Mutations in an antibody Fv against a Mesorhizobium DUF3805 protein

Target, a DUF3805 domain-containing protein: MIVQFHGITFDAPIGWEDVTDDLPGRSPPTLAKASDAGGALQFSIAKYRSGEKPNANFEALRSFMTEFCRNNFIDVERIFTTEFGDVMCVGVSSQTTDQTFSAWYLSDGSDFAFVTYLAQGDEYDLIDEELGEAREIISSISFG

Starting Fv: VH: QVQLQESGPGLVKPSETLSLTCTVSGFSASTNRVHWVRQAPGKGLEWLGVIRSNGRTRYNTPFTSRLTISVDTSKNQFSLKLSSVTAADTAVYYCARGRWHFLEHWGQGTLVTVSS VL: EIVLTQSPDFQSVTPKEKVTITCRASQSVNEGLHWYQQKPDQSPKLLIKHVEKRASGIPSRFSGSGSGTDFTLTINSLEAEDAATYYCQQSYSSPWTFGQGTKLEIK

This is the structural model for those sequences.
Amino acid sequence: MIVQFHGITFDAPIGWEDVTDDLPGRSPPTLAKASDAGGALQFSIAKYRSGEKPNANFEALRSFMTEFCRNNFIDVERIFTTEFGDVMCVGVSSQTTDQTFSAWYLSDGSDFAFVTYLAQGDEYDLIDEELGEAREIISSISFG
Amino acid sequence: QVQLQESGPGLVKPSETLSLTCTVSGFSASTNRVHWVRQAPGKGLEWLGVIRSNGRTRYNTPFTSRLTISVDTSKNQFSLKLSSVTAADTAVYYCARGRWHFLEHWGQGTLVTVSS
Amino acid sequence: EIVLTQSPDFQSVTPKEKVTITCRASQSVNEGLHWYQQKPDQSPKLLIKHVEKRASGIPSRFSGSGSGTDFTLTINSLEAEDAATYYCQQSYSSPWTFGQGTKLEIK
């Protein structure tokens, strides 16, 4: 299902809902399989409007992700780069006994998204299936 | 419209099994989780457990040996069985639909009395 | 498991007064703290979700606040229909737990 979501577009698997309204008022845009969630996706989206064009590239995205990883005690060797059509992606994944985490910086050169997946607990089969669906969403993001 | 309705016998003898049904409408039992909560007369709420859309259950610790929560998706029904009951199991039993991290829709509850 | 302790256990209050009910968790529950209202002979009803977010249809006189281990439900101008028992609930960790309840009666 193609979804318009806070200024970006993506293809969402069945069961993913906007749950932002269930969270405190300053919470970022949030997606979850609300009826039976393992974890949630949270989005920070920046759209170019005017002024000097950002000219984002992989080095910039990797630098942003490296800073994020250091600030959150994530091994920077886990950072990877990929592309989805014209969308650049720099991602990282980490799983501990009590938490599953992934993050992605995405850009088409002008616009940016930073997306995180976070799930607490040890239901790894449910979480891994849900994270697979989350990666499908990430791979389909379009800025416009 | 989301609705949940508990049903079952109002009286159960000690040492027997308490068995309840929760019939739901406005959502599919195959794609939603349902929780069971009970309330002894004049007391507070006690979470019993949850069944998820994949059939997995989690039970509150005191009940792990006596409680079975199940689902029949063809009838859009959830079931609770509590074995070896005593007078301490006398309570109003609720089923509730979980959304995200909270219990948004509750059934009206059904009183089960455990008495000789 | 996480124990939630409410205070007070009961309170007799005058209409139009401000009422404060507290909920203290035995360990941090982050923002996974919710409030329910239960009127006599009725099912519980979701009142506040995620500390401060009112559920649909809940009057603005109800507000929630707090963080970590200490949370508060406030009724700014009590009305007669607010006579009920109020419960906090945490969803941070399984098993989910409720506070013991706070009963409000109208003088």
């Amino acid at each position: 299902m193609i979804v318009q979501f806070h200024g970006i577009t993506f293809d969402a698997p069945i069961g993913w809902e906007d749950v932002t309204d269930d969270l405190p008022g300053r919470s970022p845009p949030t997606l979850a399989k609300a009826s039976d969630a393992g974890g949630a996706l949270q989005f920070s989206i920046a759209k170019y409007r005017s002024g000097e064009k950002p000219n984002a590239n992989f080095e910039a995205l990797r630098s942003f992700m490296t800073e994020f990883c250091r600030n959150n005690f994530i091994d920077v060797e886990r950072i990877f780069t990929t592309e989805f059509g014209d969308v650049m992606c720099v991602g990282v994944s980490s799983q501990t006994t009590d938490q599953t985490f992934s993050a992605w910086y995405l850009s088409d050169g002008s616009d940016f998204a930073f997306v995180t997946y976070l799930a607490q607990g040890d239901e790894y089969d449910l979480i891994d299936e849900e994270l697979g669906e989350a990666r499908e969403i990430i791979s389909s993001i379009s800025f416009g | 419209q989301v609705q949940l309705q508990e049903s079952g016998p109002g009286l159960v003898k000690p040492s027997e099994t308490l068995s309840l049904t929760c019939t739901v409408s406005g959502f599919s039992a195959s794609t939603n989780r349902v929780h069971w909560v009970r309330q002894a007369p004049g007391k507070g709420l006690e979470w019993l457990g949850v069944i998820r859309s994949n059939g997995r259950t989690r039970y509150n610790t005191p009940f792990t040996s006596r409680l079975t929560i199940s689902v029949d998706t063809s009838k859009n029904q959830f079931s609770l069985k509590l074995s070896s009951v005593t007078a301490a199991d006398t309570a109003v039993y609720y089923c509730a639909r979980g959304r995200w991290h909270f219990l948004e829709h509750w059934g009206q509850g059904t009183l089960v009395t455990v008495s000789s | 498991e996480i124990v939630l302790t409410q205070s007070p256990d009961f309170q007799s209050v005058t209409p139009k007064e401000k009422v404060t009910i507290t909920c203290r968790a035995s360990q941090s529950v982050n923002e996974g703290l919710h409030w329910y209202q239960q009127k006599p002979d009725q099912s519980p009803k979701l009142l506040i979700k995620h500390v401060e977010k009112r559920a649909s249809g809940i009057p603005s006189r109800f507000s929630g606040s707090g963080s970590g281990t200490d949370f508060t439900l406030t009724i700014n101008s009590l009305e007669a229909e607010d006579a009920a028992t109020y419960y906090c609930q945490q969803s941070y960790s399984s098993p989910w737990t409720f506070g013991q309840g706070t009963k409000l009666e109208i003088k």

The site takes in target residues from Glu17 to Ala40, together with Asp98 and the stretch from Gln120 to Glu129. Binder residues are marked heavy or light, and unmarked residues belong to the target. Numbering is sequential along each chain. All structures and outcomes here are computed, not measured, and real binding may differ. Each mutant is made from the incumbent, the best design so far, and compared with it.

1. Q: Estimate whether heavy Ser53 to Glu improves, impairs, or maintains binding. A: It likely impairs predicted binding. The serine hydrogen-bonds to Asp36 through both backbone and side chain, whereas the mutant cannot be placed reliably. A longer, acidic side chain probably fits poorly beside that aspartate.

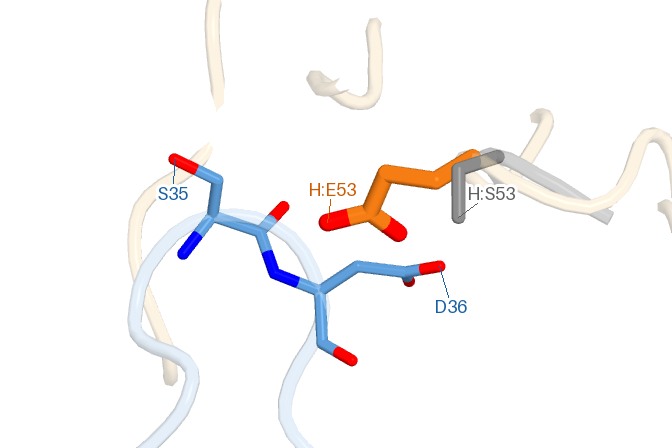
Heavy Ser53 (gray) to Glu (orange), overlaid on the earlier pose, with target Ser35 and Asp36 (blue). These views use one predicted model apiece and draw its polar contacts as dashes; a bond that most other predictions lack is treated as absent in the text.

2. Q: Would you expect light Glu52 to Asp to loosen the binder's hold? A: Yes, the modelled hold loosens. The glutamate rests against Pro24, and the mutant has no dependable pose. Since the charge is kept, shorter reach may be responsible.

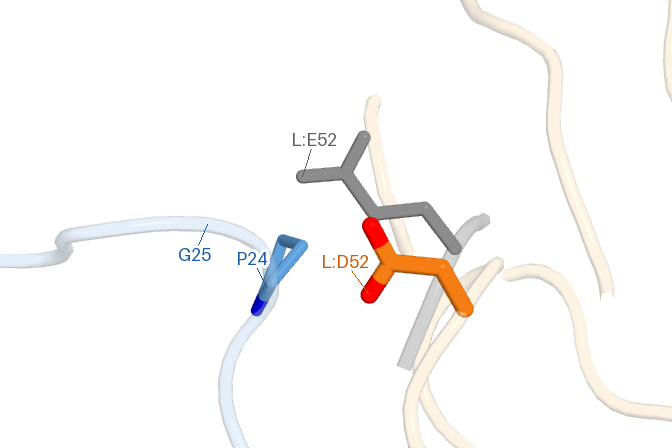
Light Glu52 to Asp, with target Pro24 and Gly25.

3. Q: How would heavy Arg33 to Asn change engagement with the target? A: It strengthens predicted engagement and becomes the incumbent. Arginine forms a salt bridge with Asp36 and hydrogen-bonds to the Ser35 and Ala37 backbones. Asparagine instead bonds to the Ala34 backbone and lies against Ser35. Elsewhere, heavy Arg56 gains a bridge to Glu129, while heavy Ser53 loses its Asp36 bonds. The smaller residue may suit this loop, though the mixed changes leave the cause unclear.

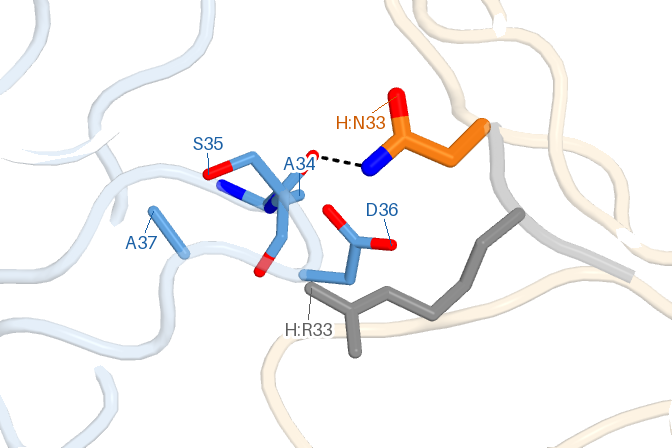
Heavy Arg33 to Asn, with target Ala34 through Ala37.

4. Q: Does heavy Asn54 to Lys impair binding? A: No, predicted binding improves, and the mutation is kept. Asparagine only grazes Glu129, whereas the longer, positive lysine forms a salt bridge with it, a plausible source of the gain. Heavy Ser53 also recovers a bond to Asp36.

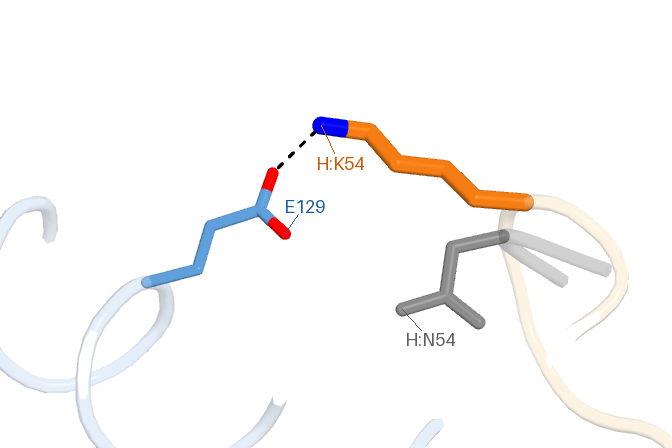
Heavy Asn54 to Lys, with the earlier binder overlaid on the new pose beside target Glu129.

5. Q: Is light Ser93 to Arg predicted to strengthen or weaken binding? A: It is predicted to strengthen it, and is carried forward. Serine makes no consistent contact from CDR-L3. Arginine reaches Asp98 for packing and a salt bridge and hydrogen-bonds to Gln120, which probably helps by widening the interface.

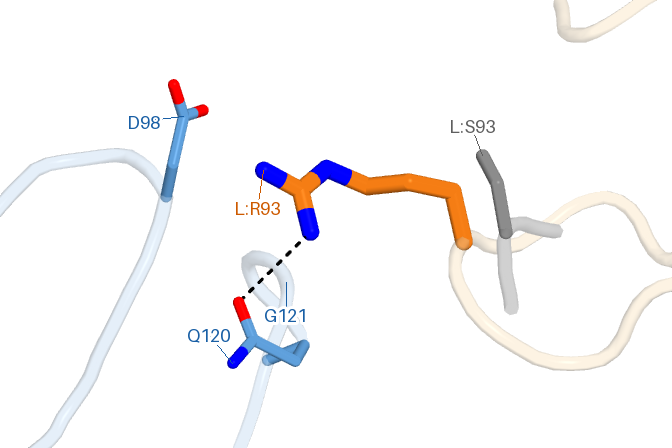
Light Ser93 to Arg, with target Asp98, Gln120 and Gly121.

6. Q: Does heavy Arg99 to Met weaken or strengthen binding? A: It greatly weakens computed binding. This CDR-H3 arginine bridges both Glu17 and Asp22. Neutral methionine can supply neither charge pair, which may be why no trustworthy pose emerges.

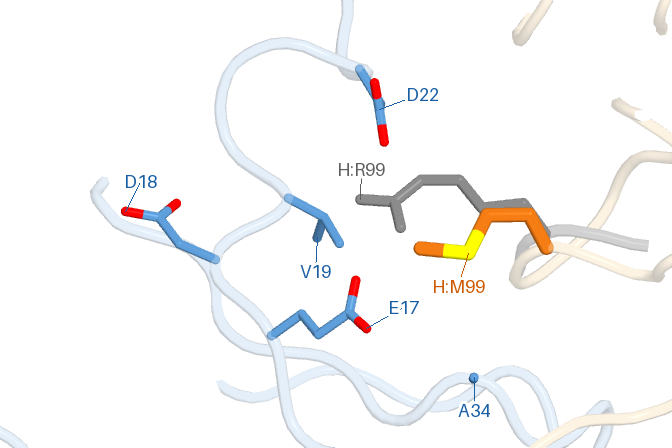
Heavy Arg99 to Met, with target Glu17, Asp22 and Ala34.

7. Q: Estimate whether heavy Trp100 to Tyr improves, impairs, or maintains binding. A: It likely maintains predicted binding, so the incumbent stays. Both rings sit against Val19, Leu23, Ala32, Ala34 and Ala40, and the backbone bond to Ala34 persists. Tyrosine also touches Ala37. This nonpolar patch apparently accepts either aromatic residue.

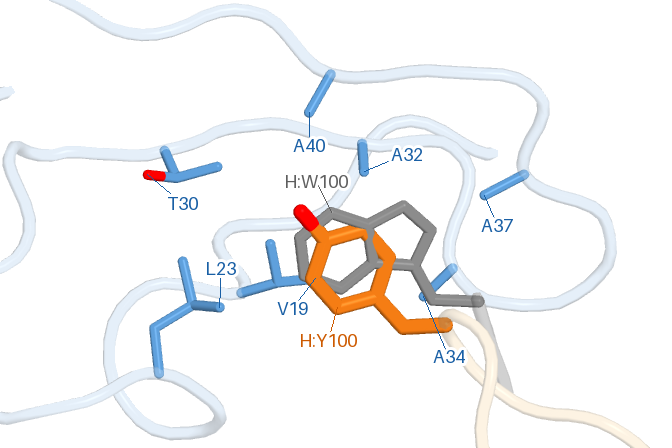
Heavy Trp100 to Tyr, with target Val19, Leu23, Ala32, Ala34, Ala37 and Ala40.

8. Q: Would you expect heavy Arg52 to Phe to loosen the binder's hold? A: Yes, the predicted hold loosens sharply. Phenylalanine preserves packing against Asp36 and Leu126 but gives up the Glu123 salt bridge and the bond to the Asp36 backbone. Packing alone seems insufficient at this CDR-H2 position.

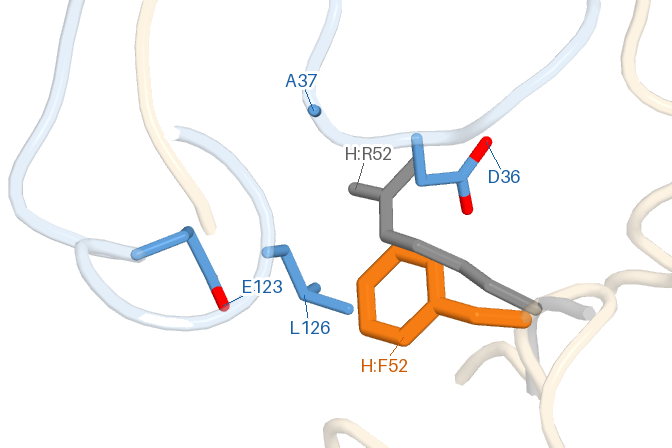
Heavy Arg52 to Phe, with target Asp36, Glu123 and Leu126.

9. Q: How would light Glu52 to Tyr change engagement? A: It weakens modelled engagement. In the current incumbent, this CDR-L2 glutamate touches Pro24 and also forms a salt bridge with Arg26. Tyrosine retains only the proline contact. Taken with the aspartate mutant, this suggests that both charge and reach matter.

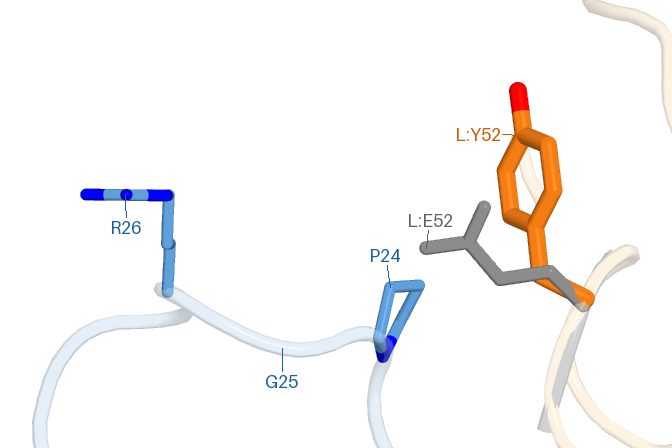
Light Glu52 to Tyr, with target Pro24, Gly25 and Arg26.

10. Q: Does heavy Asn32 to Asp impair binding? A: Yes, predicted binding is severely impaired. The CDR-H1 asparagine merely brushes Ser35, and aspartate makes no lasting contact. Heavy Ser53 also loses its backbone bond to Asp36. These small changes do not explain so large a drop, although added negative charge near an acidic surface may contribute.

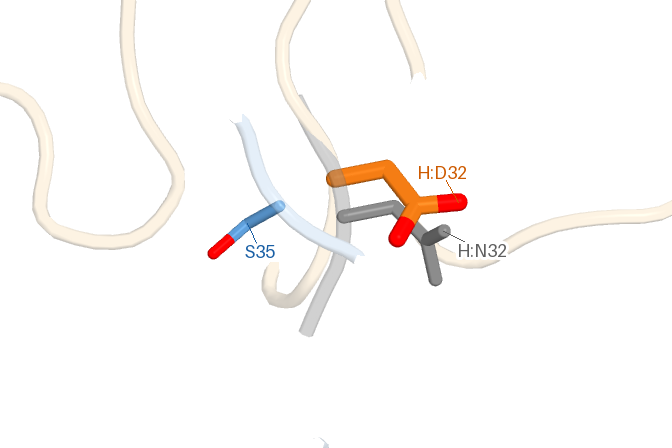
Heavy Asn32 to Asp, with target Ser35.

11. Q: Is heavy Arg52 to Lys predicted to strengthen or weaken binding? A: It is predicted to weaken it greatly. Lysine keeps the Glu123 bridge, the Leu126 contact and the bond to the Asp36 backbone, but no longer packs against Asp36. Nearby, heavy Arg56 switches from Glu129 to Asp125, and heavy Lys54 approaches the like-charged target Lys33. Arginine's broad, flat tip may organize this region in a way that charge alone cannot.

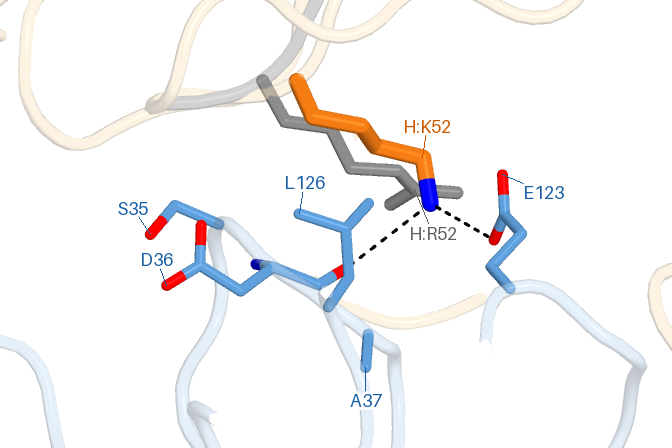
Heavy Arg52 to Lys, with target Asp36, Glu123 and Leu126.

12. Q: Does heavy Ser53 to Lys weaken or strengthen binding? A: It weakens expected binding. Lysine keeps the backbone bond to Asp36 and leans on Asp36 and Leu126, but loses serine's side-chain bond and sits close to target Lys33. With glutamate also unfavorable, this position seems to prefer a small hydrogen-bond donor.

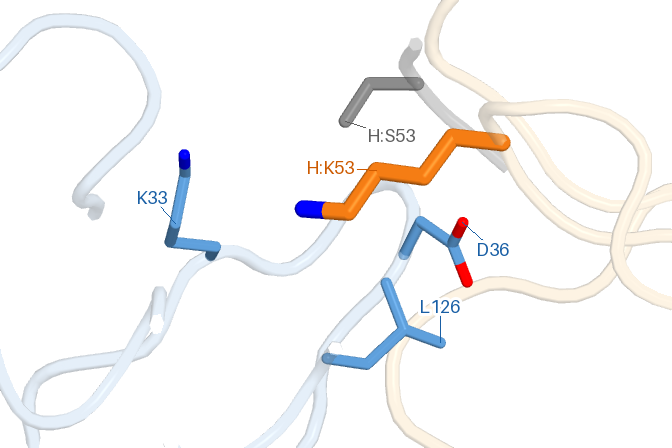
Heavy Ser53 to Lys, with target Lys33, Asp36 and Leu126.

13. Q: Estimate whether heavy Trp100 to Phe improves, impairs, or maintains binding. A: It likely improves predicted binding, and becomes the incumbent. Phenylalanine keeps tryptophan's nonpolar contacts and backbone bond while adding contact with Asp22. Asp36 gains a hydrogen bond from heavy Asn33 and a salt bridge from heavy Arg52, though heavy Arg58 loses its Glu123 bridge. A compact ring without tyrosine's hydroxyl may fit the patch better.

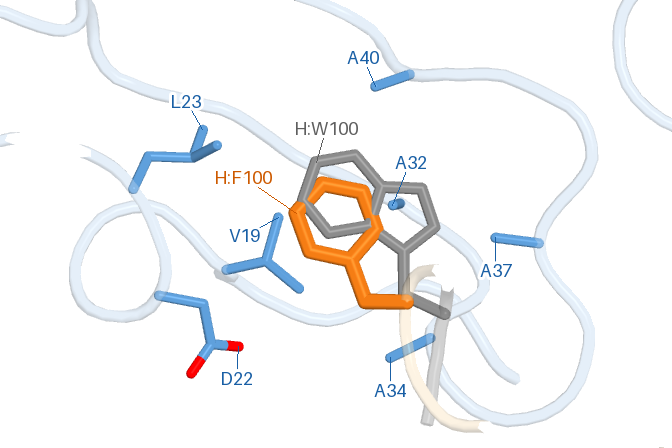
Heavy Trp100 to Phe, with target Val19, Asp22, Leu23, Ala32, Ala34 and Ala40.

14. Q: Would you expect heavy Phe100 to Pro to loosen the binder's hold? A: Yes, the computed hold becomes far looser. Contacts with Asp22, Leu23 and Ala40 disappear, as does the backbone bond to Ala34, and the binder shifts. Proline lacks both an aromatic ring and a backbone NH, which probably accounts for these losses.

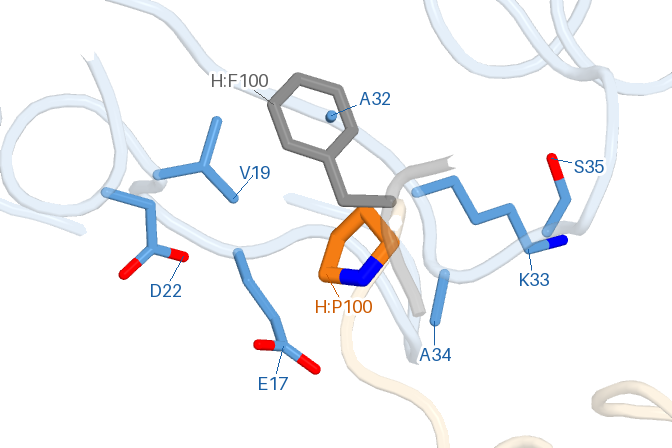
Heavy Phe100 to Pro, with target Val19, Asp22, Ala32, Lys33 and Ala34.

15. Q: How would light Lys53 to Glu change engagement? A: It greatly weakens predicted engagement. The lysine lies along Asp22, Leu23 and Pro24, whereas the mutant's placement is uncertain. Repulsion from Asp21 and Asp22 is a reasonable inference.

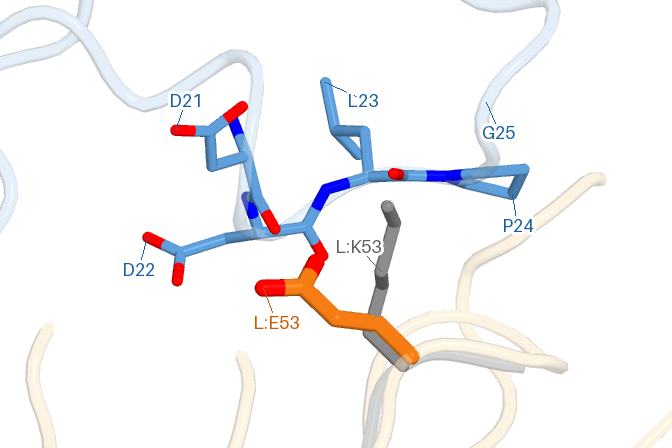
Light Lys53 to Glu, overlaid on the earlier pose, with target Asp21 through Gly25.

16. Q: Does heavy His101 to Val impair binding? A: Yes, modelled binding is heavily impaired. Histidine rests on Ala37, which valine scarcely reaches. Heavy Asn33 and heavy Ser53 lose bonds to Asp36, and heavy Arg52 loses its bond to Ala37. Histidine may therefore help seat this target loop against the heavy chain.

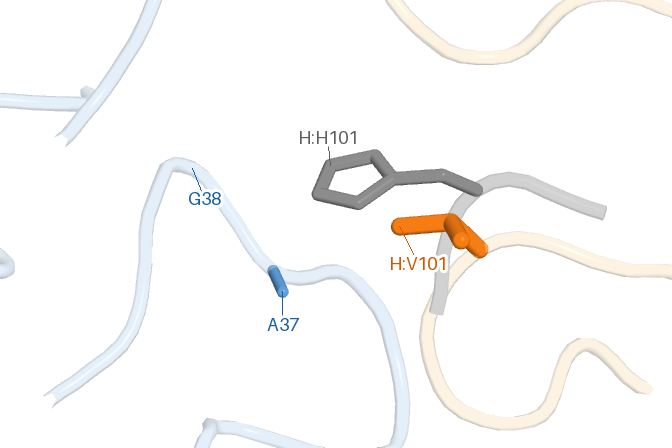
Heavy His101 to Val, with target Ala37 and Gly38.

17. Q: Is heavy Arg52 to Tyr predicted to strengthen or weaken binding? A: It is predicted to weaken it sharply. Arginine now bridges both Asp36 and Glu123 and bonds to the Ala37 backbone. Tyrosine touches Ala37, Glu123 and Leu126 and hydrogen-bonds to Glu123, which apparently cannot replace the salt bridges.

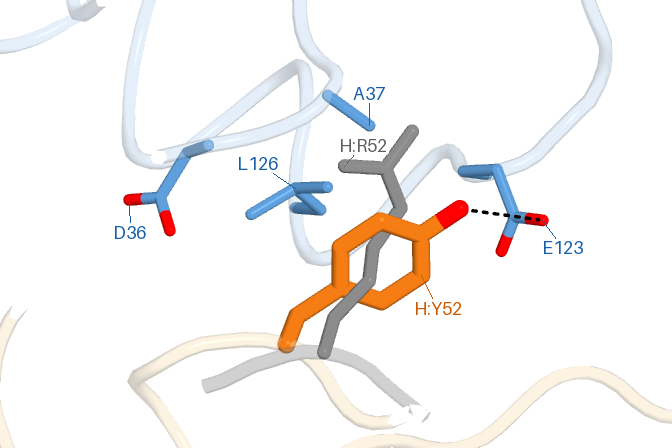
Heavy Arg52 to Tyr, with target Asp36, Ala37, Glu123 and Leu126.

The best design overall is mutant 13, which combines heavy Arg33 to Asn, heavy Asn54 to Lys, heavy Trp100 to Phe and light Ser93 to Arg. It ranks far above the start in predicted binding, and its interface is modelled with confidence.

Final Fv: VH: QVQLQESGPGLVKPSETLSLTCTVSGFSASTNNVHWVRQAPGKGLEWLGVIRSKGRTRYNTPFTSRLTISVDTSKNQFSLKLSSVTAADTAVYYCARGRFHFLEHWGQGTLVTVSS VL: EIVLTQSPDFQSVTPKEKVTITCRASQSVNEGLHWYQQKPDQSPKLLIKHVEKRASGIPSRFSGSGSGTDFTLTINSLEAEDAATYYCQQSYRSPWTFGQGTKLEIK

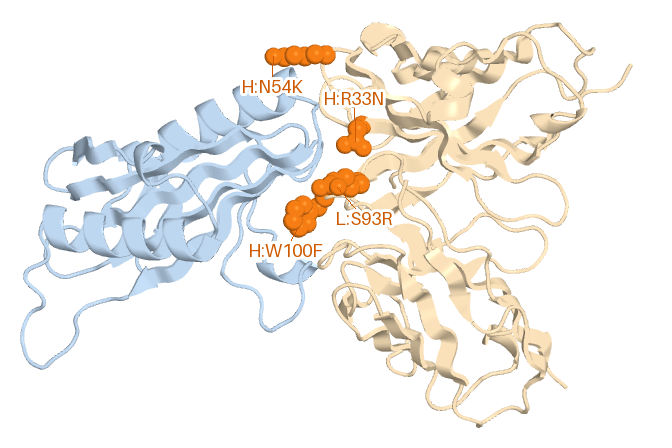
The final complex, with the target pale blue, the binder pale orange and side chains that differ from the start as orange spheres.

Against this largely acidic site, the predictions favor well-placed positive side chains around an aromatic contact. Heavy Arg52 pairs with Asp36 and Glu123, and heavy Arg99 with Glu17 and Asp22. Heavy Lys54 reaches Glu129, light Arg93 reaches Asp98, and light Lys53 lies beside Asp22. Heavy position 100 needs a ring on the patch around Val19 and Leu23, preferably phenylalanine, with its backbone free to bond to Ala34. Along the Ser35 to Ala37 loop, the preferred residues are polar: heavy Asn32, heavy Asn33, heavy Ser53 and heavy His101. Light position 52, beside Pro24, does better with glutamate than with aspartate or tyrosine.

The predictions argue against acidic replacements for heavy Asn32, heavy Ser53 or light Lys53, proline at heavy position 100, valine at heavy position 101, and loss of either heavy Arg52 or heavy Arg99. Positive charge is favored only where its shape fits: lysine does not substitute for heavy Arg52 or heavy Ser53, and asparagine outranks arginine at heavy position 33.